The target was a cohesin domain-containing protein from Chloroflexota, and the sequence used may be just one of its domains. The binding site lay mostly on beta strands, with a few loop residues, and mixed aromatic side chains with polar groups and accessible backbone. All structures were modelled, and every effect on binding reflects a structure predictor's assessment of the interface rather than a measurement.

Target sequence: MQGTHFTVSYHTAGNLAANHSFIFKVPFDCQLIGVSAAASNASSGILDVGYTGALEAYVLNMDVGDSSVAAILDEPGDFVDDNFPHIAALTNIICTLDYDGAGGTAASDFTLVLTFTEG

The starting design was a 78-residue minibinder: MSEEREKRFEKWKEEQEELLEEFEEEYKEEVKDAIEEYKDSDDDEAEQIIKDYEQFKENNRENQDEIFERIEKYFRED

Predicted complex (target, then binder):
């Protein structure tokens, strides 16, 4: 049986000058099955995805893509425990962008999409 | 939308609103601390921090509205 899924997106325009955090609750038990991240430029941006108390629990040090090729995680082996993470309802999802990879090239026009399936 | 799904959506909405309020307050306090650090030594940097805060706040509101719309749509559509 194919499950239904929902997406959450985050976008911020312009040259980034600082790290960004983005937080939201998932509304039901779900799995994170996709992460897509891109800037408009070839940047050193790095993304972590986790939950309150464990900011790297699902995704650790994902390099951000550019306008030609977005970075995409869509297989179990792309995630921290080689599994699509199972996430309990009402978990606080926290995405943390290191905008320039600690002294590299800052990301511009950053877009993030998370894809979840209920269950 | 079933009564069970409606109750789940309302619970999520309430907790999401609380989460966002806590997040904004924490960010606001971090911005205040940053402004205090620079205001006696670099007025231009403090002024830039204020401008960046206002842009971040507007951007965050827009993204959170989008998330709410997507999750609400998911609850309304099977």
């Amino acid at each position: 049986m194919q499950g239904t899924h929902f997406t959450v997106s985050y976008h911020t325009a312009g040259n980034l000058a600082a790290n960004h955090s983005f937080i939201f609750k998932v509304p039901f038990d779900c799995q994170l099955i996709g992460v897509s991240a891109a800037a408009s430029n070839a940047s050193s941006g790095i993304l972590d995805v986790g939950y309150t108390g464990a900011l790297e629990a699902y995704v650790l040090n994902m390099d951000v893509g550019d306008s030609s090729v977005a970075a995409i995680l869509d297989e179990p082996g792309d995630f921290v425990d080689d599994n699509f993470p199972h996430i309990a309802a009402l978990t606080n999802i926290i995405c943390t962008l290191d905008y320039d990879g600690a002294g590299g090239t800052a990301a511009s026009d950053f877009t993030l999409v998370l894809t979840f399936t209920e269950g | 939308m079933s009564e069970e799904r409606e109750k789940r959506f309302e619970k999520w909405k309430e907790e999401q609103e609380e989460l966002l309020e806590e997040f904004e307050e924490e960010y606001k306090e971090e911005v205040k601390d940053a402004i205090e650090e620079y205001k006696d030594s670099d007025d231009d940097e403090a002024e830039q921090i204020i401008k960046d805060y206002e842009q971040f706040k507007e951007n965050n509101r827009e993204n959170q509205d989008e998330i709410f719309e997507r999750i609400e749509k998911y609850f309304r559509e099977d």

Binder helix 1 lay along target S21 to P27 and reached L90 and N92. Helix 2 ran across target T4 to T12 and also met the stretch from H20 to F28. Each trial was made on, and compared with, the best design up to that point, called the baseline. Mutated residues belong to the binder, and the residues they touched belong to the target.

Trial 1 made F23L in helix 1, where the phenylalanine rested on target S21 and I23. Predicted affinity was lower. Leucine kept I23 but lost S21, probably because it covered less of the strand than the ring did.

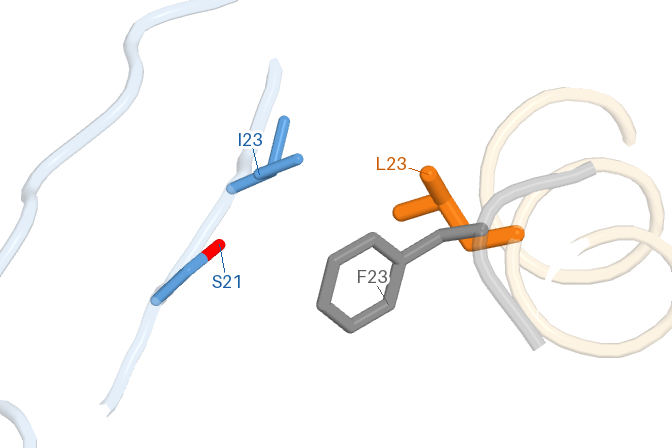
F23L beside target S21 and I23, with the old side chain in gray, the new one in orange and target residues in blue. Throughout, dashed lines are the polar contacts of just the one model drawn; only those that persist from model to model count as bonds in the text.

Trial 2 made D78L at the binder's C-terminus, which had no stable contact with the target. Predicted affinity was essentially unchanged, and the baseline stayed. Leucine reached target G3, but a contact from a presumably mobile tail seemed to be worth little.

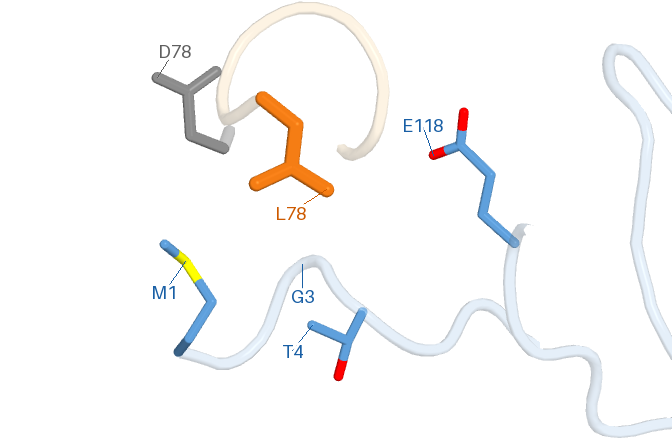
D78L with target M1, G3, T4 and E118.

Trial 3 combined L20W, N59E and F75Y. L20 grazed target I23, N59 hydrogen-bonded to Y10, T12 and the H11 backbone, and F75 lay against P27 and F28. Predicted affinity was much lower. Tryptophan found no lasting partner, and tyrosine kept the old packing. Glutamate held T12 and reached the A13 backbone but gave up Y10 and H11. Unlike asparagine, its side chain cannot donate hydrogen bonds, which may have contributed.

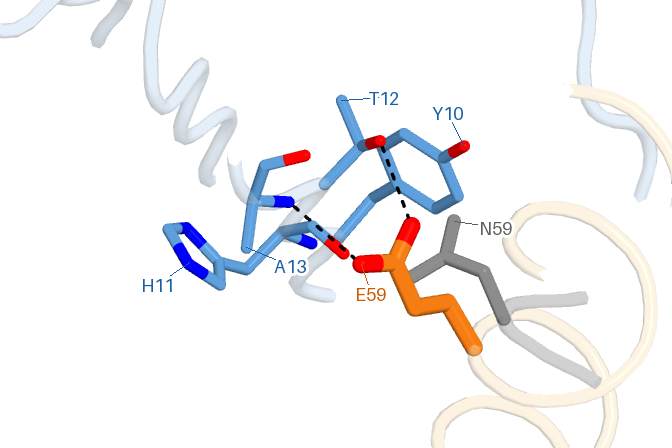
N59E with target Y10, H11, T12 and A13.

In trial 4, E6R and F23L came with F56N and N63G. E6 was away from the target, F23 covered S21 and I23, F56 touched H20, and N63 packed on Y10 while bonding to the H11 backbone. The design had lower predicted affinity. The binder shifted: L23 touched target S21 to I23, N56 moved to T12 and A13, and neither R6 nor G63 engaged. Losing the hold at position 63 was one plausible cause among several.

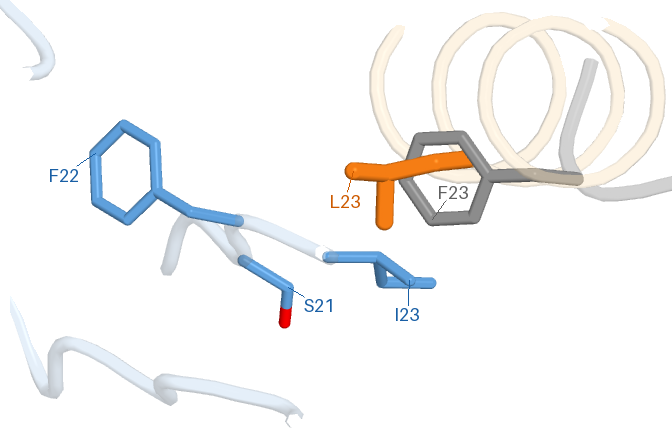
F23L with target S21, F22 and I23.

Trial 5 introduced R8A, E15R, L19M and Y74R. R8 and E15 formed salt bridges with target E118 and K25, respectively. L19 packed on I23 to K25 and N92, while Y74 covered T4, F6 and F28 and bonded to E118. Predicted affinity came out lower. Methionine kept leucine's partners and A8 touched F28, but both original bridges went, although binder R5 took up E118. R15 put a positive charge beside K25, and R74 traded T4 and F28 for a bond to the H5 backbone. Either could have hurt.

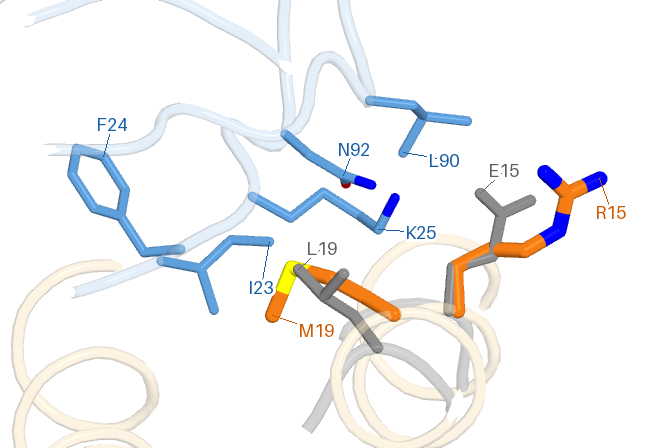
L19M and E15R with target I23, F24, K25, L90 and N92.

Trial 6 tested R70Y in helix 2, replacing an arginine that hydrogen-bonded to target T7. The result was a far lower predicted affinity. Tyrosine packed on F6 instead, while binder N59 lost its bond to Y10 and binder F75 left F28. With contacts lost on both sides of it, the bulky ring may have disturbed how the helix sat.

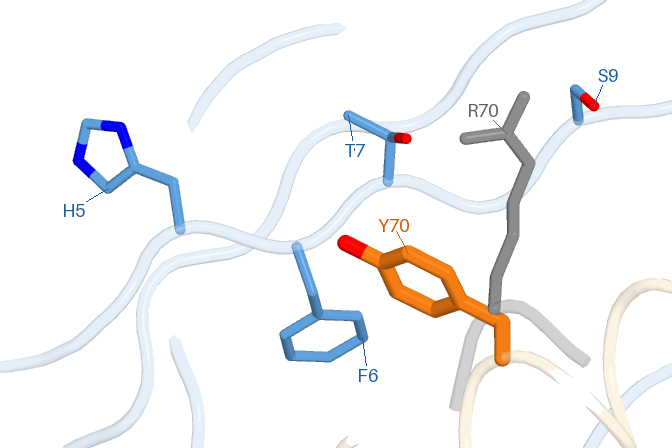
R70Y with target H5, F6, T7 and S9.

Trial 7 brought together L20M, I67M, R70E and Y74G. L20 brushed target I23, I67 packed on V8, F22 and F24, R70 bonded to T7, and Y74 met T4, F6, F28 and E118. Predicted affinity was lower. M20 remained marginal, M67 kept V8 and F24, and E70 and G74 had no steady partners. Glycine probably left the aromatic patch uncovered and may have loosened the helix, though its share could not be separated.

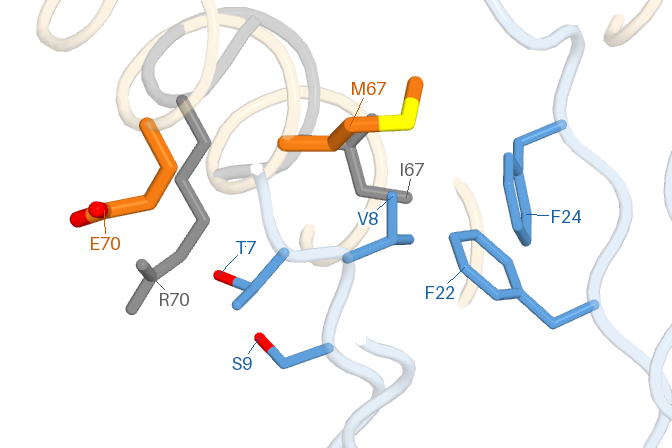
I67M and R70E with target T7, V8, S9, F22 and F24.

Trial 8 combined Y27H, I67N and Y74L. Y27 had no regular partner, I67 sat on target V8, F22 and F24, and Y74 covered T4, F6 and F28 with a bond to E118. Predicted affinity was higher, and this design became the baseline. H27 stayed out of contact. N67 kept V8 and bonded to the S9 backbone, as an amide can at an open strand edge. L74 retained the packing without the E118 bond, and binder R70 switched from T7 to S9. The backbone bond may have helped, but no mutation was tested alone.

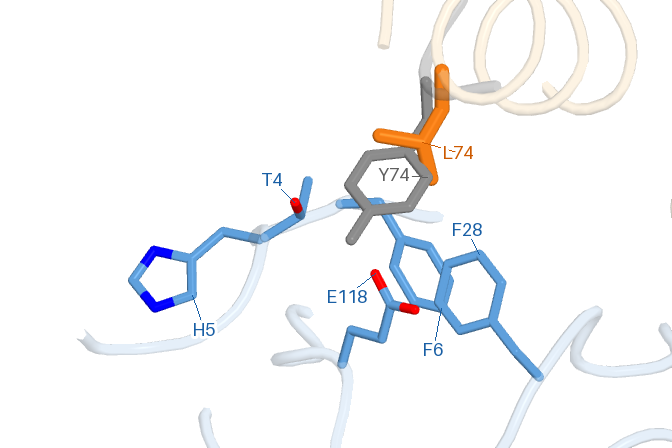
Y74L with target T4, H5, F6, F28 and E118.

Trial 9 made N59G, Q64D and D78Q. N59 met target T12 and the H11 backbone, Q64 met F22 and the I23 backbone, and D78 sat near the like charge of E118. The combination gave lower predicted affinity. Q78 gained a bond to T4, but G59 only skimmed Y10 and D64 lost contact. Giving up the backbone bonds may have outweighed the gain at the tail.

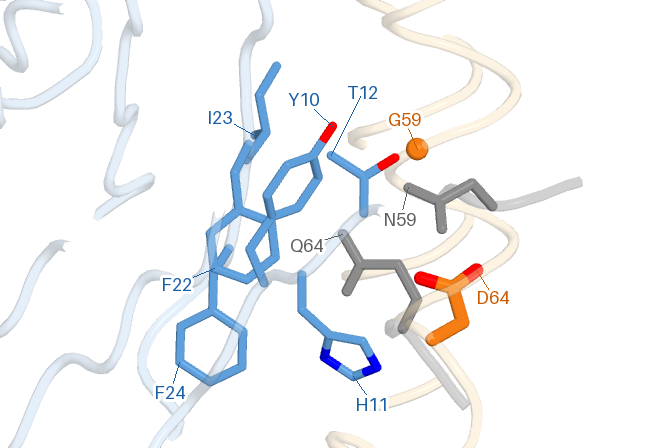
N59G and Q64D with target Y10, H11, T12, F22, I23 and F24.

Trial 10 tested E15Q, at a glutamate that packed against target K25 and formed a salt bridge with it. Predicted affinity held about level, so the baseline was kept. Glutamine preserved the packing and hydrogen-bonded to the lysine, suggesting that a neutral polar partner was enough.

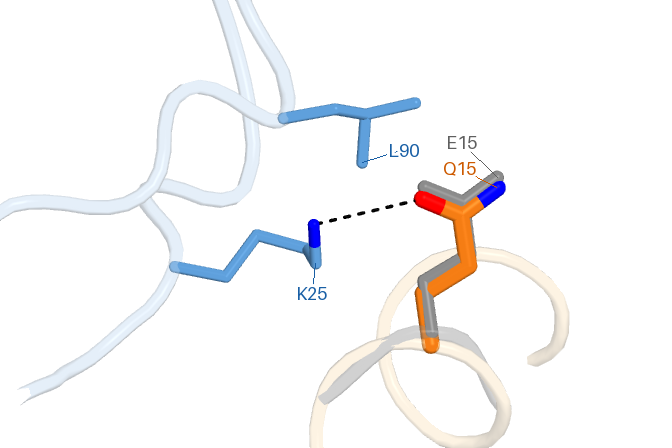
E15Q with target K25 and L90.

In trial 11, F56Y, R70N and L74M replaced residues that touched target H20, bonded to S9, and packed on T4, F6 and F28, respectively. Predicted affinity was lower. Y56 kept H20 and added a bond to the S21 backbone, and M74 kept leucine's partners. N70 lost S9, but binder N67 gained a bond there, so the contacts offered no clear explanation.

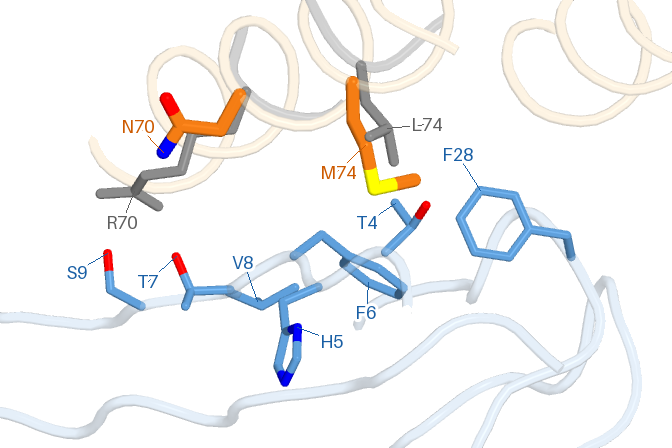
L74M and R70N with target T4, H5, F6, T7, V8, S9 and F28.

Trial 12 made N63G alone, at the asparagine that lay on target Y10 and bonded to the H11 backbone. Predicted affinity was sharply lower. Glycine scarcely reached S9, and binder N59 also lost its bond to the H11 backbone. N63 probably anchored this part of helix 2, and glycine's flexibility may have added to the cost.

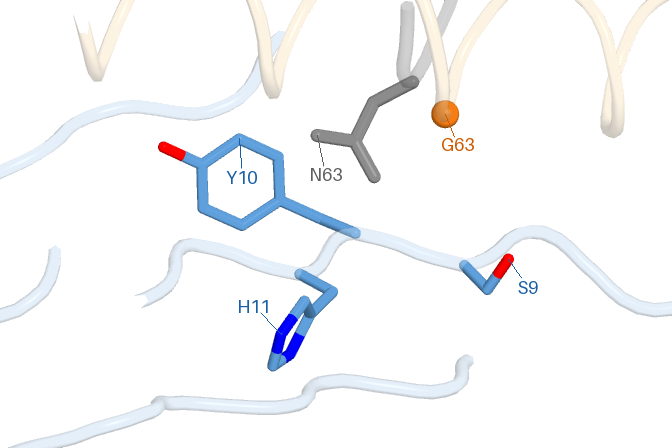
N63G with target S9, Y10 and H11.

Trial 13 combined E15Q, L19P, N63Y and N67H. E15 paired with target K25, L19 packed on I23 to K25 and N92, and N63 and N67 lay on Y10 and V8 while bonding to the backbone of H11 and S9. Predicted affinity was far lower. The binder could not be placed reliably, so its new contacts were unknown. E15Q had been tolerated alone, which pointed to the proline within helix 1, the rings replacing the asparagines, or both.

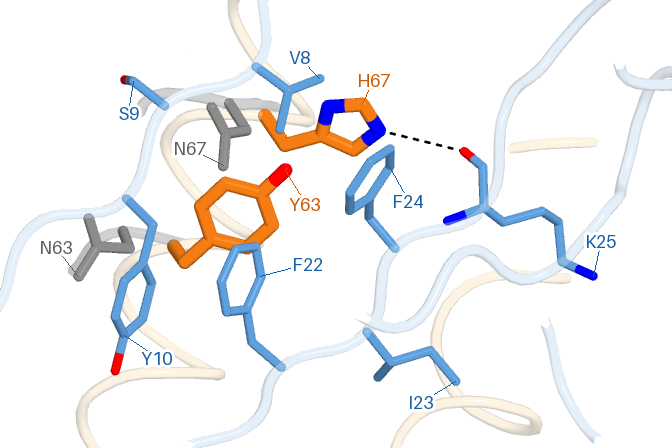
N63Y and N67H with target V8, S9, Y10, F22, I23, F24 and K25.

Trial 14 introduced K11Y, F23Y, F56L and N67M. K11 touched target L90, F23 covered S21 and I23, F56 met H20, and N67 engaged V8 and the S9 backbone. There was little change in predicted affinity, and the baseline stayed. Y11, Y23 and L56 kept the same partners, while M67 exchanged the backbone bond for packing on F24. Binder N59 and N63 lost their H11 bonds, though N59 gained contacts with Y10 and T12. Gains and losses may have cancelled.

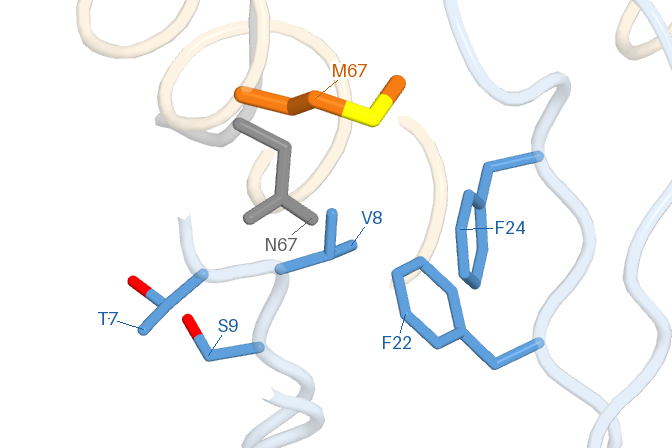
N67M with target T7, V8, S9, F22 and F24.

Trial 15 tested W12Y. The tryptophan packed on target K25, P27 and L90 and bonded to the K25 backbone. Predicted affinity was about the same, and W12 was retained. Tyrosine reproduced those contacts and added V26, so either aromatic ring bearing a hydrogen-bond donor seemed to serve.

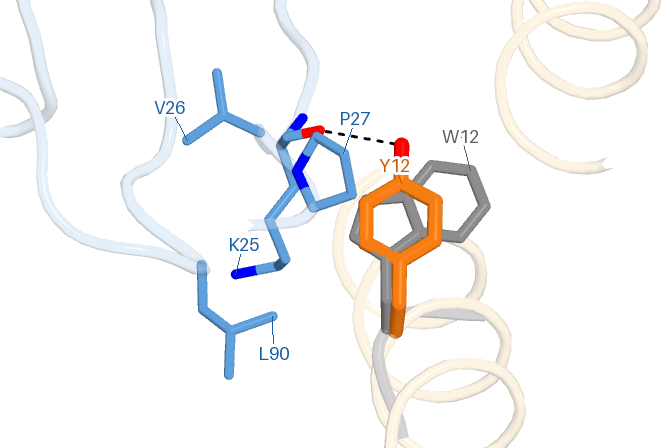
W12Y with target K25, V26, P27 and L90.

Trial 16 made E15P, F56V, N60G and L74H. E15 paired with target K25, F56 touched H20, N60 brushed Y10 and F22, and L74 covered T4, F6 and F28. The design showed much lower predicted affinity. P15 nearly lost K25, while V56 and G60 changed little in their contacts. H74 kept F6 and bonded to the H5 backbone but left T4 and F28. Proline in one helix and glycine in the other probably destabilized them, and the reduced packing may have added to that.

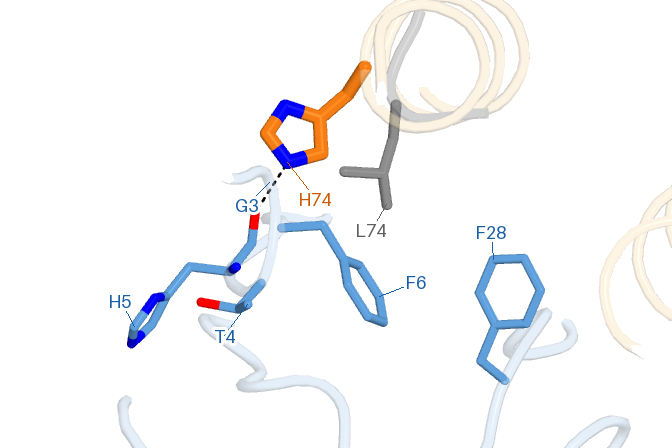
L74H with target G3, T4, H5, F6 and F28.

Trial 17 made L19S, at the leucine that packed on target I23, F24, K25 and N92. Predicted affinity was higher, and the mutation joined the baseline. Serine hydrogen-bonded to K25 and N92, and binder F23 extended its packing to F22 and I94. The E15 salt bridge and the contacts with L90 dropped out in this model. A small hydroxyl side chain probably suited the polar partners and let helix 1 settle closer.

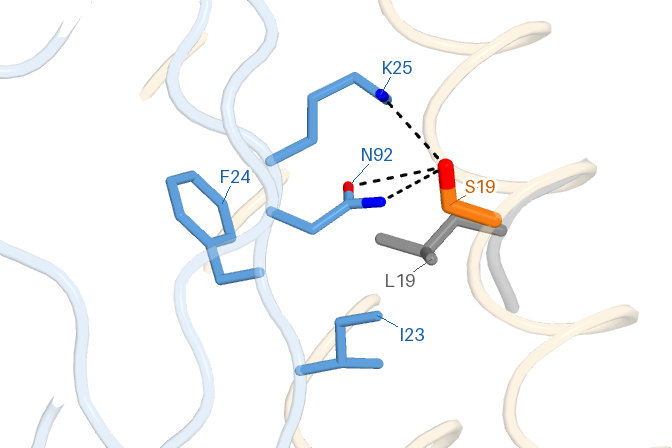
L19S with target I23, F24, K25 and N92.

Trial 18 combined E6R, Q64D, R70V and D78Q. In this baseline E6, Q64 and D78 had no steady partners, and R70 bonded to target S9. The combination had higher predicted affinity and was carried forward. R6 and D64 stayed out of contact, V70 just grazed T7, and Q78 bonded to T4. That bond may have helped, although the credit could not be assigned. Q64D and D78Q had also appeared in trial 9, but there they came with N59G, and Q64 still had contacts to lose.

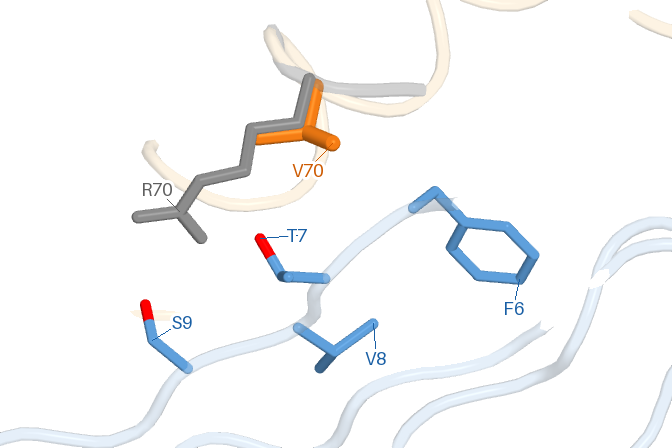
R70V with target F6, T7, V8 and S9.

Trial 19 introduced F23L, I71L and Q78T. F23 covered target S21 to I23 and I94, I71 packed on F6, F24 and P27, and Q78 bonded to T4. Predicted affinity was much lower. L71 kept its partners, but L23 touched only I23, T78 lost T4, and binder N60 let go of F22 and the I23 backbone. Given trial 1, losing the ring was a likely contributor.

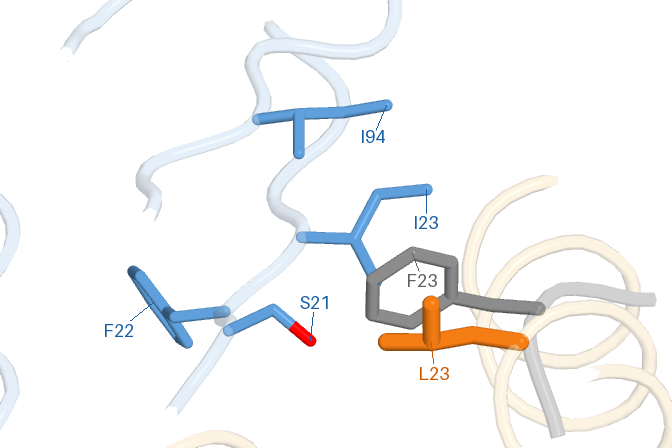
F23L with target S21, F22, I23 and I94.

The best design overall came from trial 18 and carried E6R, L19S, Y27H, Q64D, I67N, R70V, Y74L and D78Q. Its interface was modelled with confidence, and its predicted affinity was far higher than that of the start.

Final sequence: MSEERRKRFEKWKEEQEESLEEFEEEHKEEVKDAIEEYKDSDDDEAEQIIKDYEQFKENNRENDDENFEVIEKLFREQ

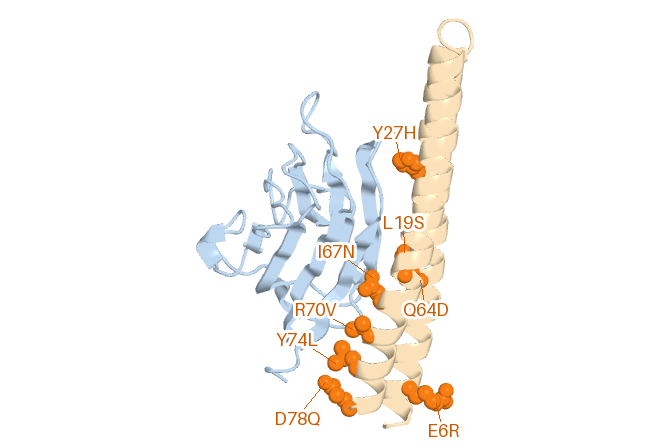
The final complex, with the target in pale blue, the binder in pale orange and side chains that differ from the start as orange spheres.

On helix 1, the predictions favored an aromatic residue at binder position 23 to cover target S21 to I23 and I94, and serine at 19 to bond with K25 and N92. Position 12 accepted tryptophan or tyrosine against K25 and P27, with Q16 also holding the K25 backbone. Position 15 accepted glutamate or glutamine.

On helix 2, the predictions favored asparagines along the target strands. The evidence was clearest for N63, at Y10 and the H11 backbone, while N59, N60 and N67 supplied further hydrogen bonds in the best design. Beyond them, hydrophobic I71, L74 and F75 covered the patch around target F6, P27 and F28, and Q78 reached T4. Leucine at 23, tyrosine at 70 and glycine at 63 each lowered predicted affinity on their own. Every design that put a proline or glycine into a helix also fared worse, so the predictions favored keeping both helices free of such substitutions.